Client: The target is a bacterial thioesterase domain-containing protein. What chemical problem does this site pose?

Consultant: A binder must hold proline-rich loops and neighboring strands, where greasy side chains mingle with charges and backbone groups that are costly to strip of water. All structures and binding effects here are computed, not measured.

Client: Here is the target: MPCIKPPLSPFGAFVGVTIDDYAEGKATCSIVLKDCHLNNGGRVHGGVLSSLADTAAGAAVRSVRPEHTFAATTDLSISFLRPPTGDKLTAVAEVFHAGKQLYRVEINIFSKNKLVAKSEATFMIVEAMIPPR

And the starting 83-residue minibinder: HSDDEDDALYEAIIEAYAPDAREEAKAFIREVDGPDFDEPRNPDLDGPPFFALYEDGSFFLFFPYFNYATGSDKAVMIPYPAQ

A model of the two together, with the target as the first chain:
């Protein structure tokens, strides 16, 4: 199966996600919620939560993936546990398994220090070929 | 829409500094995979590459693709050192 680029652009950094820190297989990302992030019912769009989780997971993987590799997301799942009660979401991602071909990342999303969503992502590590020059 | 604007900016940077990268990547894939490379089944090679920019101004372009004969995900990386 080809390395998958989503046919629709994810709302990652464009949605307003900030990468606050990333090192040693961990990353913290945040977003300040605005009206454009809410659905008609006043709840945060699932796409915003997914974009935040994916951005945090990608940053965590980038901090530890081998040089000259490409990390492709093979799956991401997210569970919405409680409604956010603040105007800011913070995602904390941690790589908890780094194999030769697969990296697995846990992501916890907080609002006012309460866990509001939990996600898991899997990345496939593809060793890139470098043409001779 | 700033996501669309970022894509246009990245394309402009690639066009200015790495205009040959896509064809270089495709040529290398044809050399390495030979008849096993099925270019029509890899249309993402004609789309935007993955772009990694570093603080020193260096950047890498990644061209992921799939080899349908071996069932393998593969990628070509073309480095551009800082000027």
């Amino acid at each position: 199966m080809p390395c998958i680029k989503p046919p629709l652009s994810p709302f990652g950094a464009f949605v307003g996600v900030t990468i606050d820190d990333y090192a040693e297989g961990k990353a913290t990302c945040s977003i300040v919620l605005k009206d454009c992030h809410l659905n008609n019912g006043g709840r945060v769009h699932g796409g915003v939560l997914s974009s935040l989780a994916d951005t945090a997971a990608g940053a965590a993987v980038r901090s530890v993936r081998p040089e000259h590799t490409f990390a492709a997301t093979t799956d991401l799942s997210i569970s919405f546990l409680r409604p956010p009660t603040g105007d800011k979401l913070t995602a904390v991602a941690e790589v908890f398994h780094a194999g030769k071909q697969l990296y697995r990342v846990e992501i916890n999303i907080f609002s006012k220090n309460k866990l509001v969503a939990k996600s898991e992502a899997t990345f496939m590590i593809v060793e890139a070929m470098i043409p001779p020059r | 829409h700033s996501d669309d604007e970022d894509d246009a900016l990245y394309e402009a940077i690639i066009e200015a500094y790495a205009p040959d990268a896509r064809e270089e990547a495709k040529a290398f894939i044809r050399e390495v995979d030979g008849p096993d490379f099925d270019e029509p089944r890899n249309p993402d090679l004609d789309g935007p590459p993955f772009f990694a920019l570093y603080e020193d101004g260096s950047f890498f372009l990644f061209f992921p693709y799939f080899n349908y004969a071996t069932g393998s995900d593969k990628a070509v990386m073309i480095p551009y050192p800082a000027q």

Each round mutates the best binder so far, the parent sequence. If it acquires H1→N and E24→K, which way does binding move?

Consultant: Probably nowhere; the prediction stays about flat. Binder position 1, in a loop, has no stable contact either way. Helical position 24 grazes target P131 as glutamate and P131 through R133 as lysine, perhaps too lightly to matter. Binder F62 loses target F70, and neither mutation is kept.

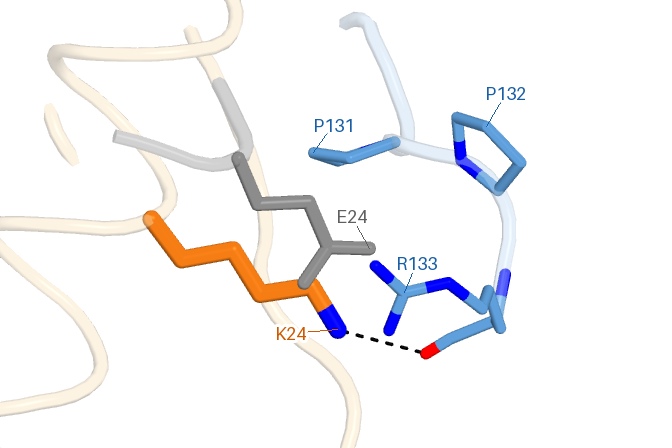
E24→K near target P131, P132 and R133, with the old side chain gray, the new orange and target residues blue. Only one of the repeated predictions is pictured each time, with dashes for its possible hydrogen bonds; the description keeps to bonds found in a majority of the models.

Client: Is the effect of Y68→R on affinity positive, negative or null?

Consultant: Negative, by prediction. This binder loop tyrosine has no lasting target contact, yet the arginine variant cannot be placed reliably. The contacts don't explain it.

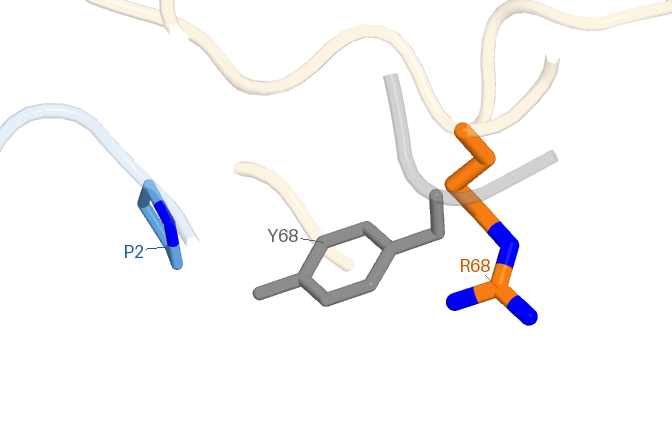
Y68→R overlaid on the parent's pose, near target P2.

Client: Would you expect F28→V with F62→D to help engagement?

Consultant: No, I'd expect them to hinder it. The binder's helical F28 rests against target M129, P131 and P132, and its second-strand F62 against target F70 and A128. With one ring shrunk and the other replaced by a charge, no convincing complex emerges. Either could be responsible.

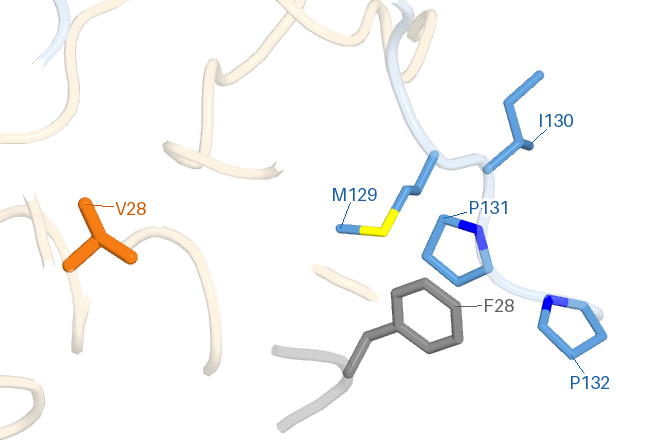
F28→V overlaid on the parent's pose, with target M129 through P132.

Client: Suppose the parent sequence acquires Y65→W. Where does binding go?

Consultant: Downward, the prediction says. The tyrosine, on the binder's second strand, lies against target M129. With tryptophan the placement becomes uncertain, perhaps because the larger ring doesn't fit.

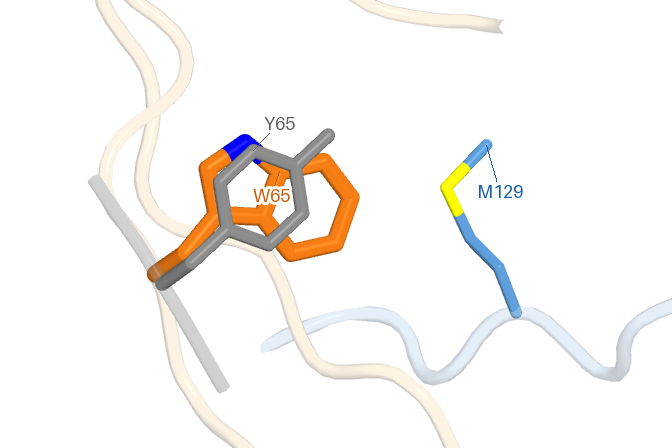
Y65→W beside target M129.

Client: What is the effect of A52→D on affinity?

Consultant: Positive, and predicted to be large. Alanine on the binder's first strand makes no steady contact, whereas aspartate forms salt bridges with target R62 and R65 and touches P2. Binder Y10 also gains target P7. Pairing a carboxylate with neighboring arginines probably drives the gain, and this becomes the parent sequence.

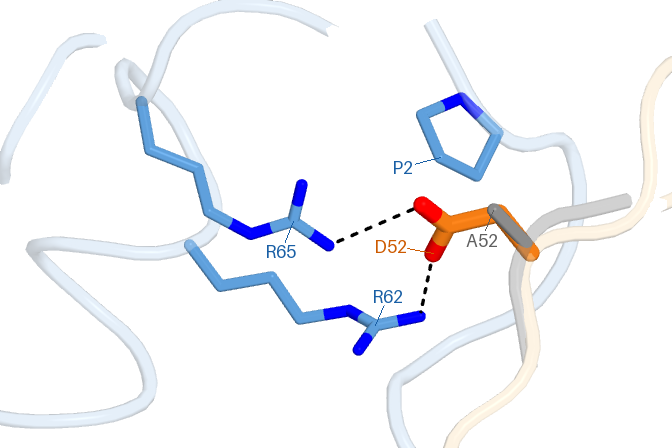
A52→D with target P2, R62 and R65, the old binder overlaid on the new pose.

Client: Should L9→F with E24→D help the binder engage?

Consultant: No, they are predicted to hinder it severely. In this parent's helix, L9 brushes target I4 and E24 forms a salt bridge with target R133. The variant has no dependable bound arrangement. Added bulk or a shorter acid could each be at fault.

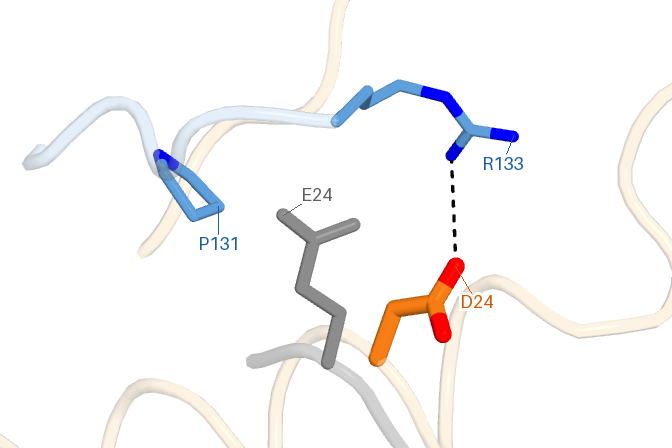
E24→D near target P131 and R133.

Client: With A75→F, which direction would binding move?

Consultant: Downward, as modelled. On the binder's third strand, alanine touches target A128 and shares a backbone hydrogen bond with M129. Phenylalanine keeps both and adds target F70 and V126, while binder F28 gains target I130. But binder P48, F62 and P64 lose target P10, A128 and F70 respectively, suggesting the ring displaces other packing.

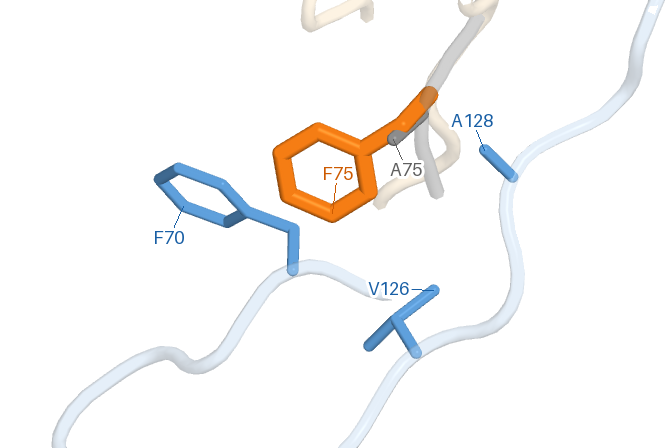
A75→F with target F70, V126 and A128.

Client: Is L9→F alone positive, negative or null?

Consultant: Negative for predicted affinity. The light touch on target I4 disappears, as do binder Y10's contact with target P7, binder P48's with target P10, and binder F51's backbone hydrogen bond to target R62. The earlier pair fares worse still, suggesting E24→D carries its own cost.

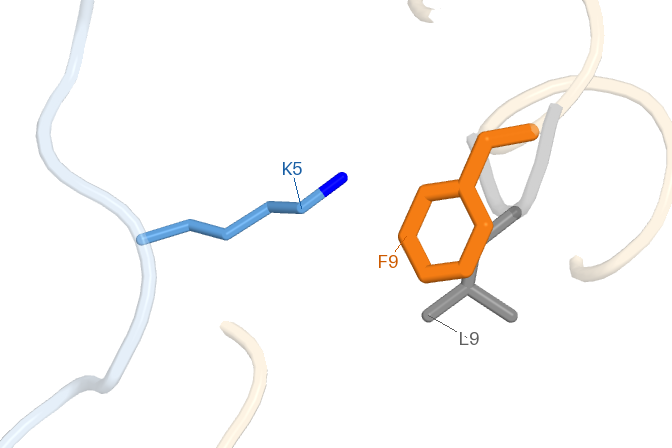
L9→F near target K5, the old binder overlaid on the new pose.

Client: Would L53→F with Y54→F help?

Consultant: No, weaker engagement is expected. On the binder's first strand, L53 pairs backbones with target C3, and Y54 covers target M1 and P2. Both phenylalanines merely skim the target around C3 and I4, and binder Y10 loses target P7. Disturbed strand pairing may explain it, but this round cannot separate the mutations.

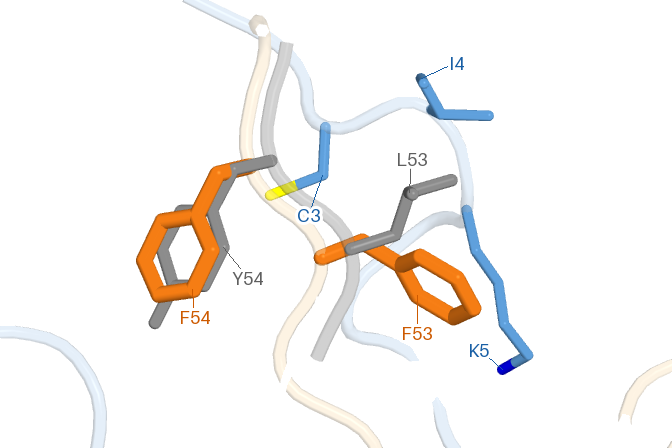
L53→F and Y54→F with target C3, I4 and K5, the old binder overlaid on the new pose.

Client: If the parent sequence takes A75→V, where does binding head?

Consultant: Upward, by prediction. Valine retains alanine's contacts with target A128 and M129 and reaches F70 and V126, without the losses seen with phenylalanine. A compact branched side chain seems to fill this space without crowding it. It carries forward.

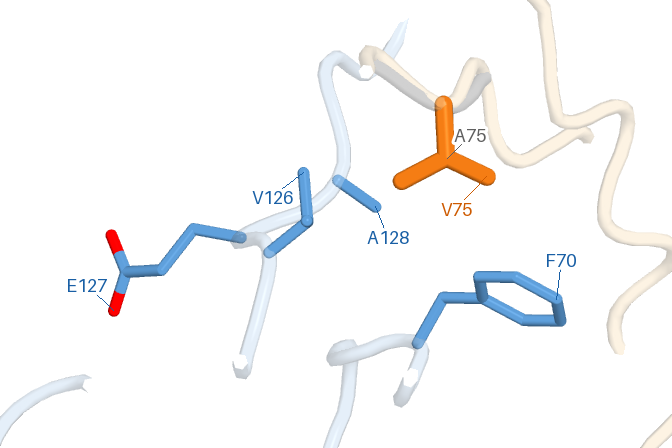
A75→V with target F70, V126, E127 and A128.

Client: And the effect of F51→V on affinity?

Consultant: Positive, as computed, so it stays. Either residue on the binder's first strand hydrogen-bonds through its backbone to target R62. The gains lie elsewhere: binder D7 meets target P7, and binder Y10 packs against target I4 and hydrogen-bonds to its backbone. Perhaps the smaller side chain lets the helix settle closer.

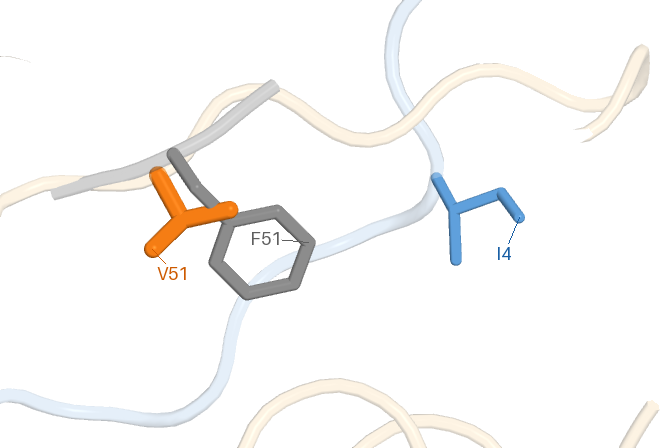
F51→V near target I4.

Client: Do you expect D7→I to aid engagement?

Consultant: No, I expect it to hinder. The binder's helical aspartate sits against target P7, while isoleucine only grazes L8, S9 and A13. Binder Y10's hydrogen bond shifts from target I4 to K5, and binder D6 loses target I4, suggesting a less favorable seating of the helix.

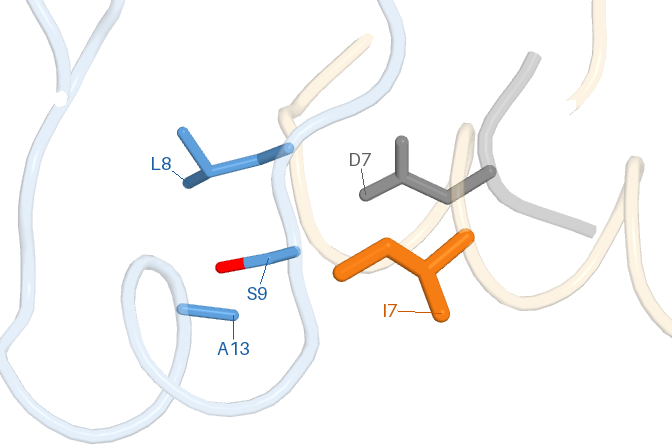
D7→I with target L8, S9 and A13, the old binder overlaid on the new pose.

Client: Which way would V76→N move binding?

Consultant: Sharply downward, in the prediction. Valine on the binder's third strand leans on target P131, and the asparagine variant finds no trustworthy position. A polar amide probably suits the proline ring poorly, and may also destabilize the strand.

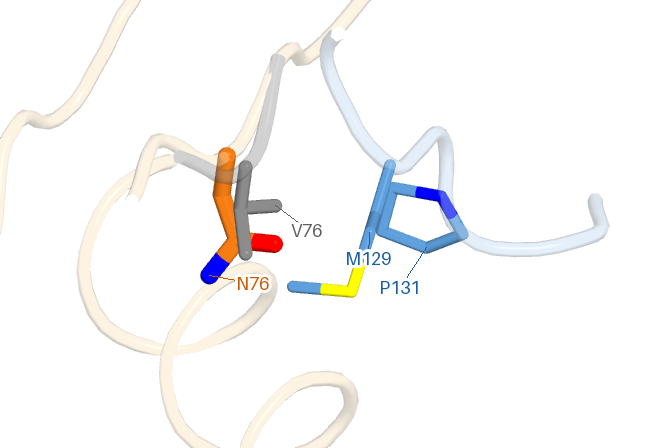
V76→N overlaid on the parent's pose, with target M129 and P131.

Client: Is Y54→F by itself positive, negative or null?

Consultant: Essentially null for predicted affinity, so tyrosine remains. Both rings cover target M1, P2 and C3, making the hydroxyl look dispensable. That points toward L53→F in the earlier pair, though the parent sequence has since changed.

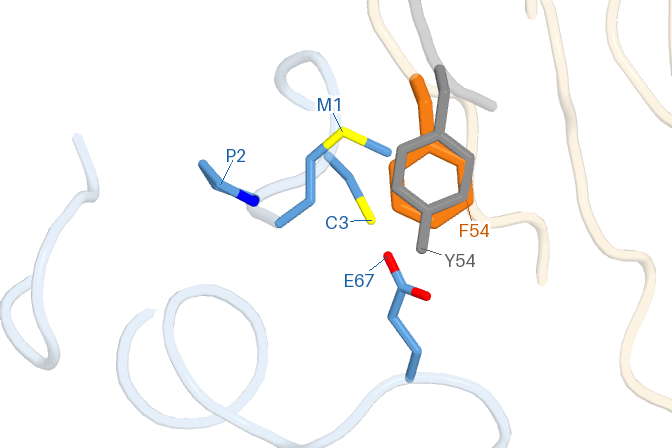
Y54→F with target M1, P2, C3 and E67.

Client: Would P64→F help this binder engage?

Consultant: No, it is predicted to hinder. Both residues contact target F70 from the binder's second strand, so the contacts offer no explanation. Proline's compact, rigid shape may matter.

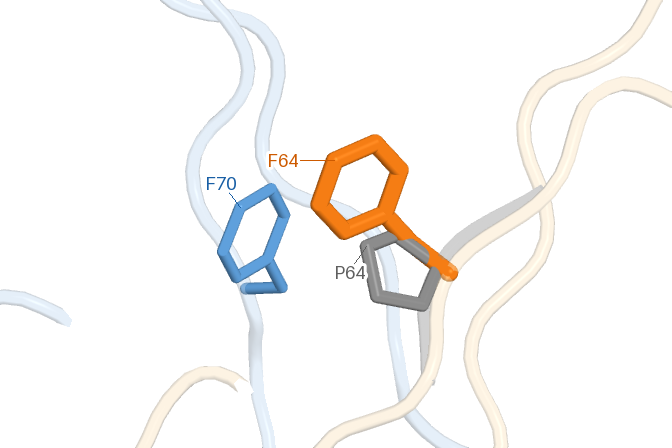
P64→F beside target F70.

Client: Imagine adding F60→N and D73→L. Where does binding move?

Consultant: Upward, the prediction says, and both are kept. On the binder's third strand, aspartate touches target M124, while leucine reaches V126 too, plausibly a better match for that greasy surface. Binder position 60, on the second strand, goes from packing against target H68 to skimming it. Neither mutation is isolated, so the credit stays with the pair.

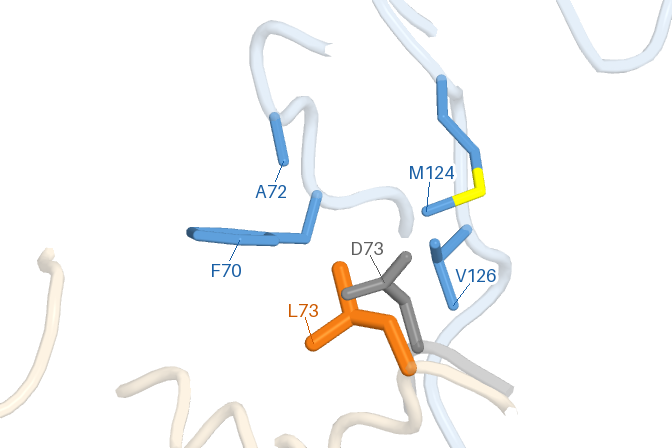
D73→L with target F70, A72, M124 and V126.

Client: Is the effect of D52→M positive, negative or null?

Consultant: Negative, as modelled. Methionine keeps contact with target C3 and adds P6, but gives up the salt bridges to R62 and R65. Binder V51's hydrogen bond to target R62 and binder Y54's contact with target P2 also go. Like alanine, methionine lacks the charge this spot appears to favor.

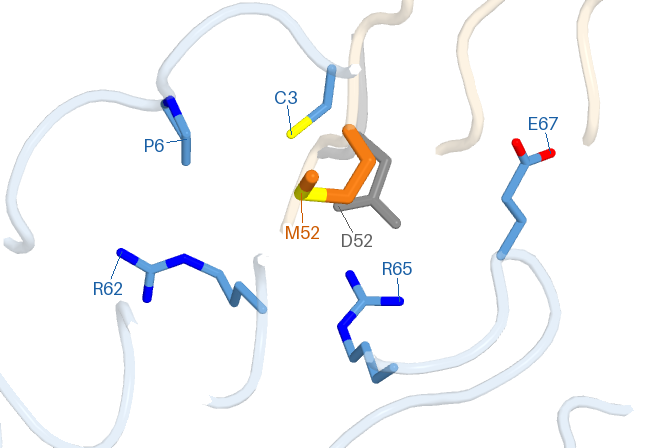
D52→M with target C3, P6, R62, R65 and E67.

Client: Which design ranks best overall?

Consultant: The one carrying F51→V, A52→D, F60→N, D73→L and A75→V, predicted to bind far better than the start: HSDDEDDALYEAIIEAYAPDAREEAKAFIREVDGPDFDEPRNPDLDGPPFVDLYEDGSFNLFFPYFNYATGSLKVVMIPYPAQ

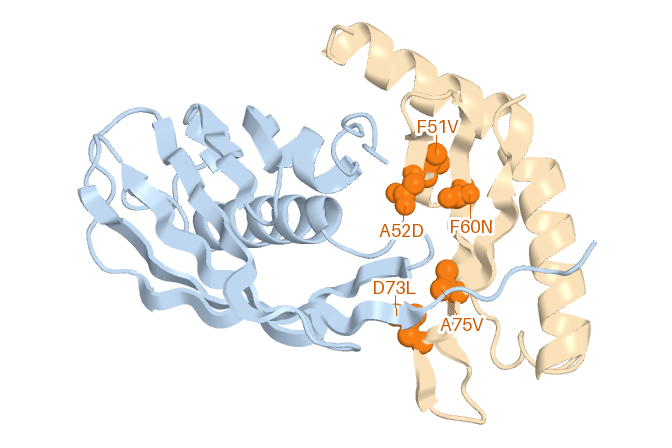
The final complex, target pale blue and binder pale orange, with side chains that differ from the start as orange spheres.

Client: So what does this target want from a binder?

Consultant: The predictions favor an acid at binder position 52, facing target R62 and R65, and backbone pairing with both ends of the target: binder L53 with target I4, and binder V75 and M77 with target M129.

Around those anchors, they favor nonpolar side chains of the proper size. On the binder, that means valine at 75 against target F70, V126 and A128, valine at 76 against target P131, and valine over phenylalanine at 51. Leucine at 73 fits the pattern, though its evidence is shared with F60→N.

Binder aromatics supply further packing: Y10 along target I4 through P7, F28 and Y65 on target M129, F62 on target F70, and either tyrosine or phenylalanine at 54 over the target's first residues.

The predictions disfavor losing the charge at binder position 52, a polar amide at 76, isoleucine at 7, and bigger rings at 9, 64, 65 or 75. Extra hydrophobic contact seems to pay only when the surrounding interface can stay in place.